# Designing a minibinder for an immunoglobulin V-set protein

The target is an immunoglobulin V-set domain-containing protein from Percomorphaceae.

Target sequence: MKTPGVFFSCAILRLFYLAGSLQLTCDKAGITAHIGGEFVLACNYDTNRFRFSKKYWCRGDSSRTCEILADSERIHKTGRSIIVDAGRRGLYVKVTNLQFDDTGAYWVGIDKVYADIMTSVSVVITEGKTTFFLMISLERVHQLVCYHIIPNIYVLH

Starting binder: MDRKAVRYLRRALRFVLETGEEVDDRSILYGAELAIHAGLSEEEVRRILREEYREFVRESGDREARRRYKKFLRRLLRAYREVKRRQ

Here is the predicted structure of the unmutated complex.
């Protein structure tokens, strides 16, 4: 009997990476986050080849026409997104002050001759906190305790 | 495109100059492959790297970086010639 299935997810993710390892993989293919919040996406890539290639975060249904929101070679932020290339320590995308219209299809990409290396990320922004105000009954107060007061400090609110 | 190859080479050299660490042999080989794919001659590769080195020295004043620059250039040009020979 496997005692901690959920708590072994880090080990399972490492096995997944080894078994399906490709040139670029990220810890999530889908992100759900709250309006006004933020998220961090952690990725790994073949640092032996692409250490010095440009990395980018872009938005659009098609990888060929997506709009670049951040890239690893620009020093300053031009919006609410940043991508940081830490080499062997990982490739990180952070998006802050999330808004409902941030819902959509996104890509993490690495410059490469002929075809870039890209992986898709689906982002959904929810009204988690707004649901908070729609309920006036005592039972809904108990559900708010479950959603909000059991604070997951990893989420950063 | 030539910009992707030039950018890769400049960034790889800048890493060596700034950190003093060596680039992995596979990254050197990839840089050489990019240069050849971009149609850069050996002379053009030397010029690109010399320009990056001179810019680094101007910014930092670190003339001891010359040894790291020459080692990087030697490693890269060796890989460049090996890739060309295989074609």
């Amino acid at each position: 009997m496997k005692t901690p299935g959920v708590f072994f997810s880090c080990a399972i993710l490492r096995l997944f990476y080894l078994a399906g390892s490709l040139q670029l993989t990220c810890d999530k293919a889908g992100i759900t986050a709250h309006i006004g919040g933020e998220f961090v996406l952690a990725c790994n890539y073949d640092t032996n080849r692409f250490r010095f290639s440009k990395k980018y975060w872009c938005r659009g249904d098609s990888s060929r026409t997506c709009e670049i929101l951040a890239d690893s070679e620009r020093i300053h932020k031009t919006g609410r997104s940043i991508i940081v290339d830490a080499g062997r320590r990982g490739l990180y995308v952070k998006v802050t002050n999330l808004q409902f219209d941030d819902t959509g299809a996104y890509w993490v990409g690495i410059d490469k001759v002929y075809a870039d290396i890209m992986t898709s990320v689906s982002v959904v922004i929810t009204e988690g906190k707004t649901t908070f105000f729609l309920m006036i009954s005592l039972e809904r107060v108990h559900q708010l305790v479950c959603y909000h007061i059991i604070p997951n400090i990893y989420v950063l609110h | 495109m030539d910009r992707k190859a030039v950018r890769y080479l400049r960034r790889a050299l800048r890493f060596v100059l700034e950190t003093g660490e060596e680039v992995d042999d596979r990254s050197i080989l990839y840089g050489a492959e990019l240069a050849i794919h971009a149609g850069l001659s050996e002379e053009e590769v030397r010029r690109i790297l010399r320009e990056e080195y001179r810019e680094f020295v101007r910014e930092s004043g670190d003339r001891e970086a010359r040894r790291r620059y020459k080692k990087f250039l030697r490693r890269l040009l060796r890989a460049y010639r090996e890739v060309k020979r295989r074609q």

All structures and binding changes here come from computational prediction, not from measurement.

## The first helix and its neighbouring loop

If the binder carried Arg7 to Lys and Val23 to Phe, would it bind more strongly? Arg7 forms salt bridges with target Glu73 and Asp111, and Val23 rests on target Phe52. No, predicted binding weakens sharply. No reliable pose emerges, and either substitution could be responsible.

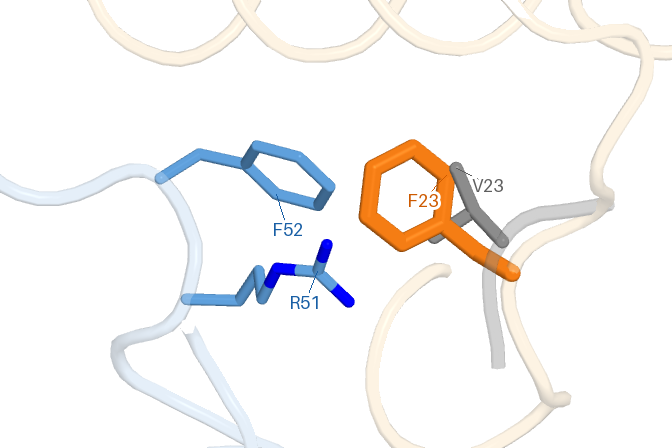
Val23 to Phe, overlaid on the earlier pose near target Arg51 and Phe52, with the old side chain gray, the new one orange and target residues blue. Throughout, dashed lines are the polar contacts of just the one model drawn; the description keeps to bonds found in a majority of the models.

Does Tyr8 to Ile retain, exceed or fall short of the running best's binding? Tyr8 lies against target Phe52 and Ser53 and hydrogen-bonds to the Arg49 backbone. It falls far short in the prediction. The pose becomes uncertain, perhaps because isoleucine offers neither a flat ring nor a hydrogen-bond donor.

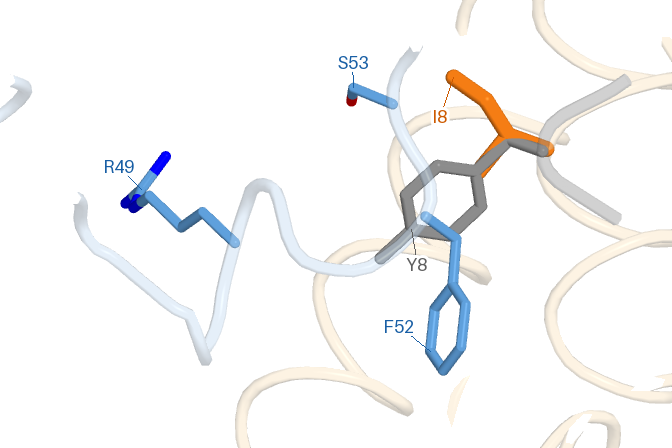
Tyr8 to Ile, with target Arg49, Phe52 and Ser53.

What is the likely effect of Ala12 to Leu, where alanine touches target Phe52? A large predicted loss in binding. The binder finds no clear placement, suggesting that the space beside Phe52 suits a small side chain.

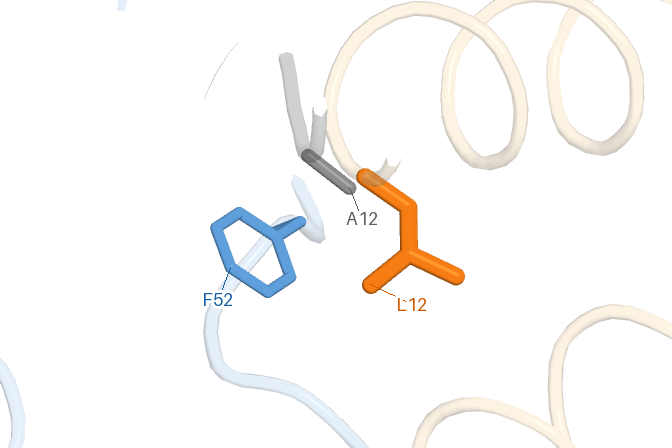
Ala12 to Leu, with target Phe52.

## Both helices and the loop between them

Does Tyr30 to Ala raise binding? This second-helix tyrosine leans on target Arg49 and Phe50. It doesn't; predicted binding drops steeply. There is no dependable pose, and a methyl group is probably too short to engage these residues.

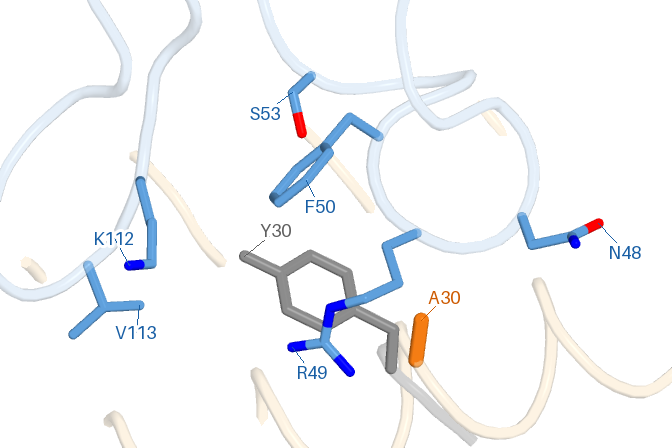
Tyr30 to Ala, with target residues including Arg49, Phe50 and Val113.

After Lys4 to Trp, does binding go down? Lys4 touches target Asp111, hydrogen-bonds to the Lys112 backbone and pairs with Asp116. Yes, it is predicted to fall. The pose is unsettled, possibly because a bulky ring fits this polar patch poorly.

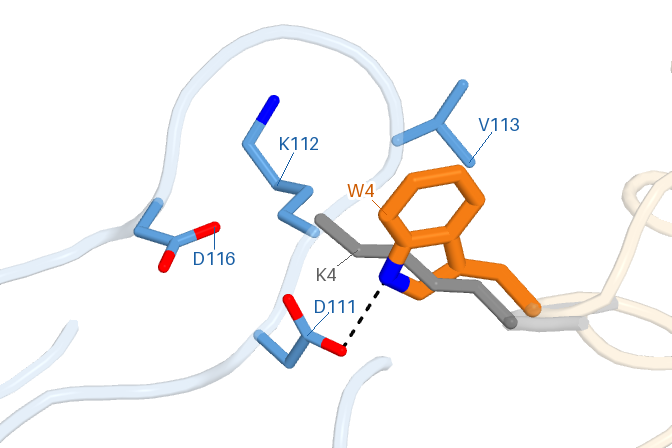
Lys4 to Trp, with target Asp111, Lys112, Val113 and Asp116.

What is expected of Lys4 to Glu together with Phe15 to His? Lys4 pairs with target Asp116, while Phe15 covers target Arg51 and Phe52. Predicted binding is comparable to the running best, which stays in place. Glu4 touches Asp111 and Lys112 and hydrogen-bonds to the Val113 backbone, while His15 keeps only Phe52. Binder Asp24 gains a salt bridge with target Arg88, so new contacts may offset the lost ones.

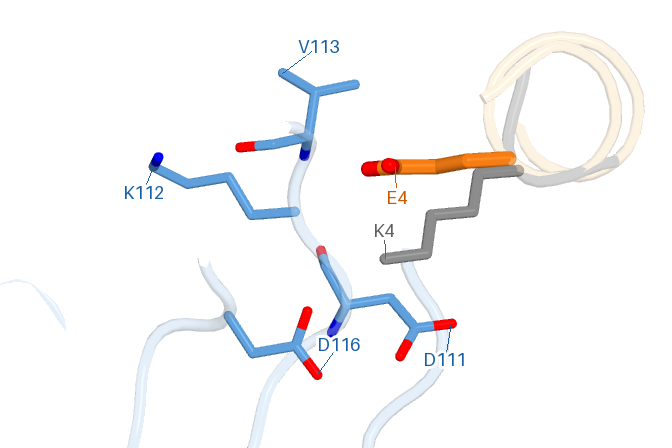
Lys4 to Glu, with target Asp111, Lys112, Val113 and Asp116.

Would binding strengthen with Arg26 to Ala, where the second-helix arginine rests on target Asn48? No, the prediction is that it weakens. Alanine still touches Asn48, so the contacts leave the loss unexplained.

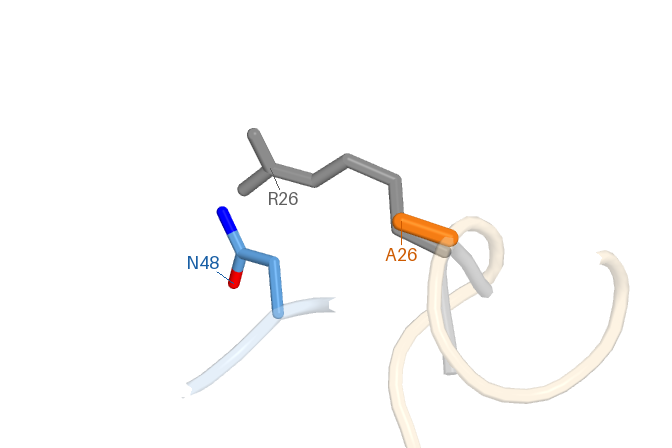
Arg26 to Ala, with target Asn48.

Does Tyr8 to Trp, replacing the ring beside target Arg49, Phe52 and Ser53, match, beat or trail the running best? It matches it in predicted binding and is not carried forward. Trp8 keeps the Arg49 backbone hydrogen bond and the Phe52 contact, though it loses Ser53, and binder Ser27 loses its backbone-to-backbone bond with target Asn48. Set beside isoleucine, this suggests that position 8 needs an aromatic ring able to donate a hydrogen bond.

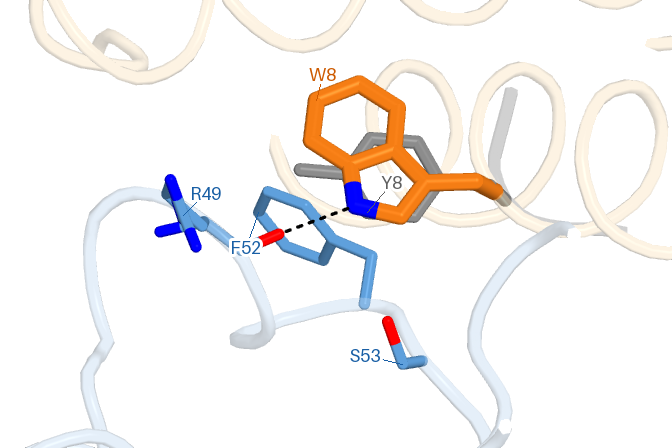
Tyr8 to Trp, with target Arg49, Phe52 and Ser53.

What is the likely effect of Val23 to Ala plus Arg26 to Ser, at residues touching target Phe52 and Asn48 respectively? Likely a loss in modelled binding. Ser26 adds hydrogen bonds to Asn48, but Ala23 only grazes Phe52. Thinner hydrophobic packing may matter, although neither substitution is isolated.

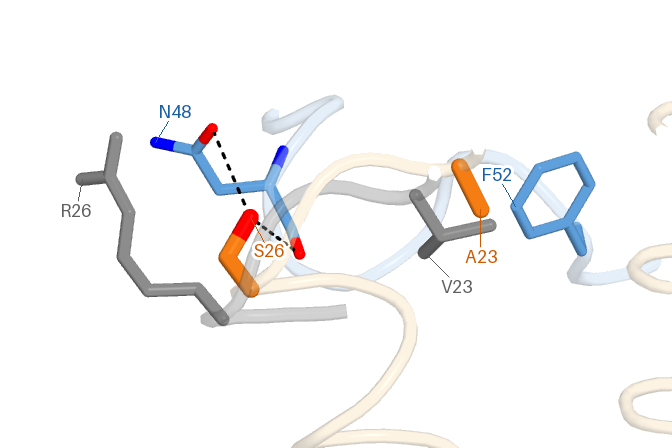
Arg26 to Ser and Val23 to Ala, with target Asn48 and Phe52.

Does Ala12 to Phe, at the alanine facing target Phe52, raise binding? It doesn't; it lowers predicted binding. Phe12 touches Phe52, and binder Lys4 and Ser27 gain contacts. However, binder Val23 leaves Phe52, Tyr30 leaves target Phe50, and Ser27 loses its backbone-to-backbone bond with target Asn48. The larger ring seems to displace its neighbours.

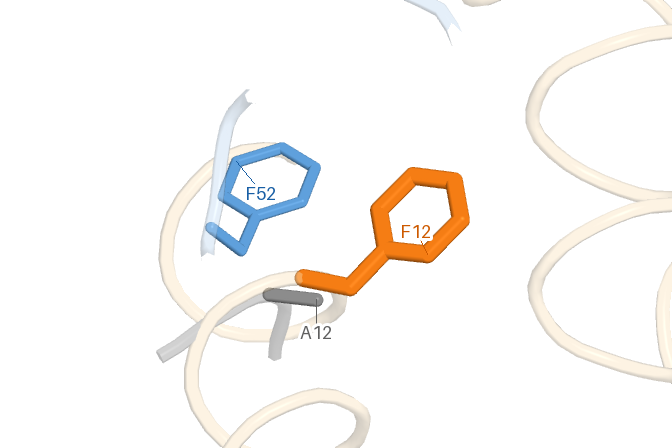
Ala12 to Phe, with target Phe52.

Does binding go down with Arg7 to Ser and Arg26 to Glu? Arg7 pairs with target Glu73 and Asp111, and Arg26 touches target Asn48. Yes, predicted binding declines. No trustworthy pose remains. Serine cannot make those salt bridges, but the blame may be shared.

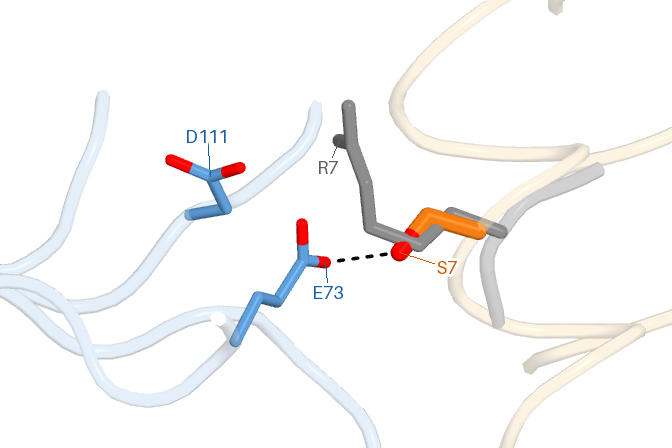
Arg7 to Ser, with target Glu73 and Asp111.

What is expected of Tyr30 to Glu, replacing the ring against target Arg49 and Phe50? Predicted binding improves, and this variant becomes the running best. Glu30 forms a salt bridge with Arg49, which binder Arg26 now also touches. Given the result with alanine, the position seems to need a side chain that reaches Arg49, with an opposite charge serving better than a ring.

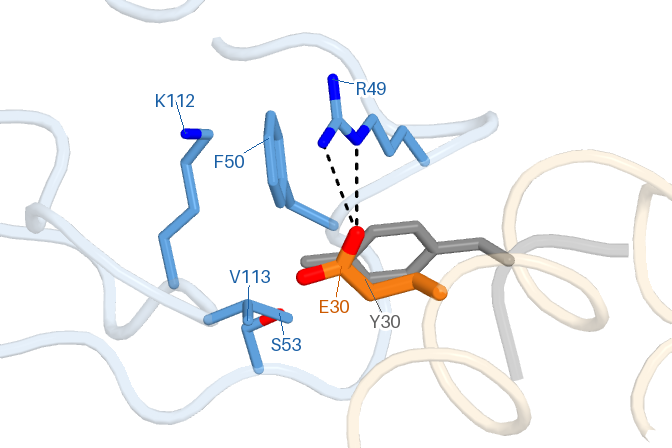
Tyr30 to Glu, with target residues including Arg49, Phe50 and Val113.

If the running best carried Lys4 to Pro and Leu34 to Val, would it bind more strongly? Lys4 meets target Asp111 and Asp116, and Leu34 sits on target Val113. No, it is predicted to weaken greatly. The placement becomes unreliable. Proline may disturb the first helix and valine has less reach, but their effects cannot be separated.

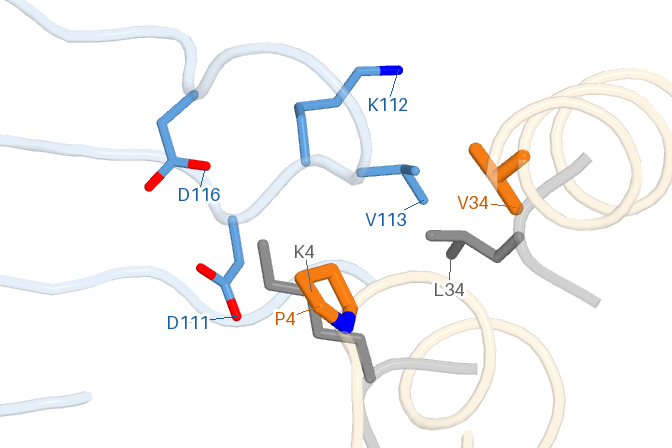
Lys4 to Pro and Leu34 to Val, with target Asp111, Lys112, Val113 and Asp116.

## The connecting loop and the start of the second helix

Does Val23 to Glu with Asp24 to Ser retain, exceed or fall short of the running best? These loop residues touch target Phe52 and Asn48 respectively. Its computed binding falls far short. No convincing pose is found. A charge beside the Phe52 ring could be costly, though Ser24 may contribute.

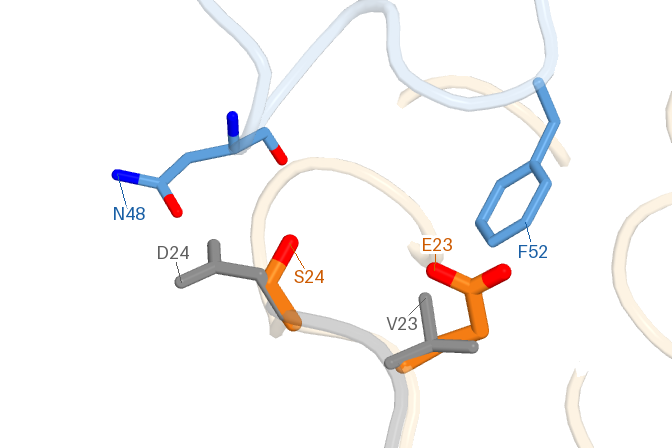
Val23 to Glu and Asp24 to Ser, overlaid on the earlier pose near target Asn48 and Phe52.

What is the likely effect of Asp24 to Ala plus Leu29 to Glu? Asp24 touches target Asn48, while Leu29 has no consistent partner. A predicted gain, and both substitutions join the running best. Ala24 still touches Asn48, and Glu29 has no stable contact either. Nearby, binder Arg26 gains a salt bridge with target Asp46, and Glu30 settles against target Arg49. The benefit may be indirect and cannot be assigned to one substitution.

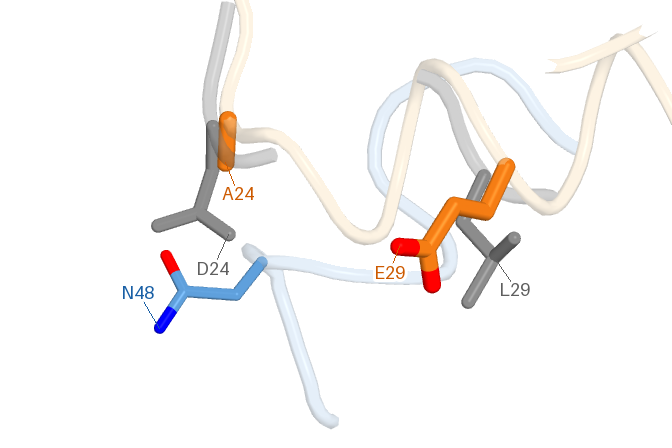
Asp24 to Ala and Leu29 to Glu, with target Asn48.

Does Arg26 to Gly raise binding? Arg26 now pairs with target Asp46 but also presses on the like-charged target Arg49. It does in the prediction, giving a new running best. Gly26 hardly meets Asn48 or Arg49. Binder Glu33 gains a salt bridge with Arg49, while Ser27 and Glu30 hydrogen-bond to the backbones of target Arg49 and Val113 respectively. Removing the competing positive charge may free Arg49 for the glutamates. The earlier losses with alanine, serine and glutamate here came before Arg26 touched Arg49, so the benefit may depend on this setting or on glycine itself.

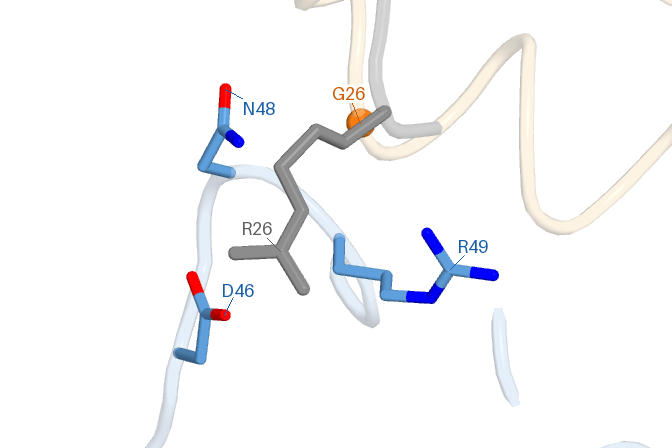
Arg26 to Gly, with target Asp46, Asn48 and Arg49.

## Contacts with target Phe52, Val113 and Tyr114

After Ala12 to Trp and His37 to Met, does binding go down? Ala12 faces target Phe52, and His37 lies on target Val113 and Tyr114. Yes, predicted binding falls heavily. The pose is no longer well defined. Crowding at position 12 would fit the leucine and phenylalanine results, but Met37 may also play a part.

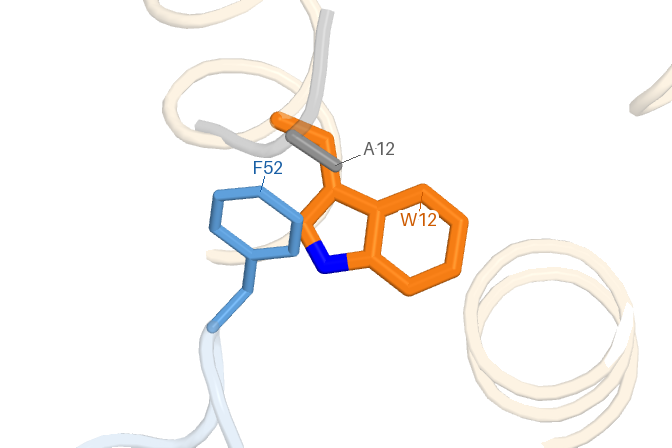
Ala12 to Trp, with target Phe52.

## The whole interface

The best design carries Asp24 to Ala, Arg26 to Gly, Leu29 to Glu and Tyr30 to Glu. It is predicted to bind far better than the starting binder, with a confidently modelled interface.

Final binder: MDRKAVRYLRRALRFVLETGEEVADGSIEEGAELAIHAGLSEEEVRRILREEYREFVRESGDREARRRYKKFLRRLLRAYREVKRRQ

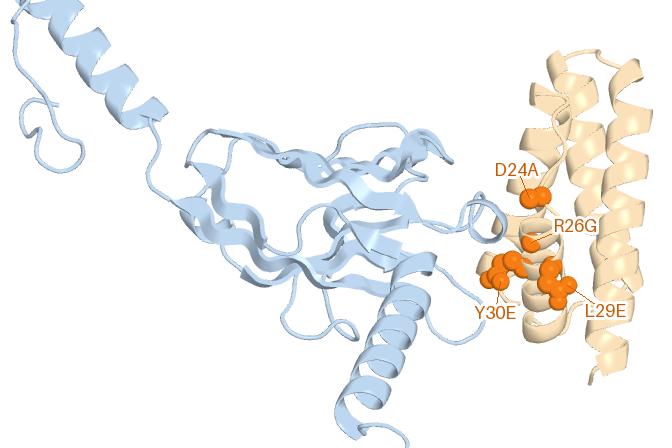
The final complex, with the target pale blue, the binder pale orange and side chains that differ from the start as orange spheres.

The predictions favor a snug, largely hydrophobic enclosure for target Phe52, built from binder Tyr8, Ala12, Phe15, Val23 and Ser27. Position 8 suits tyrosine or tryptophan, and position 12 should stay small. Valine is the safest choice at 23, although its replacements all came with other substitutions.

Around target Arg49, they favor acidic side chains: binder Glu30 and Glu33 form salt bridges, and Glu29 lies alongside. In that setting glycine is preferred to arginine at 26, while Ala24 and Ser27 hold target Asn48.

Elsewhere, the modelled interface keeps binder Arg7 and Arg11 paired with target Glu73, Lys4 with target Asp116, and Leu34 and His37 on target Val113, with His37 also reaching Tyr114. The predictions argue against bulk at 12, tryptophan at 4, isoleucine at 8, alanine at 30, and a positive charge crowding target Arg49.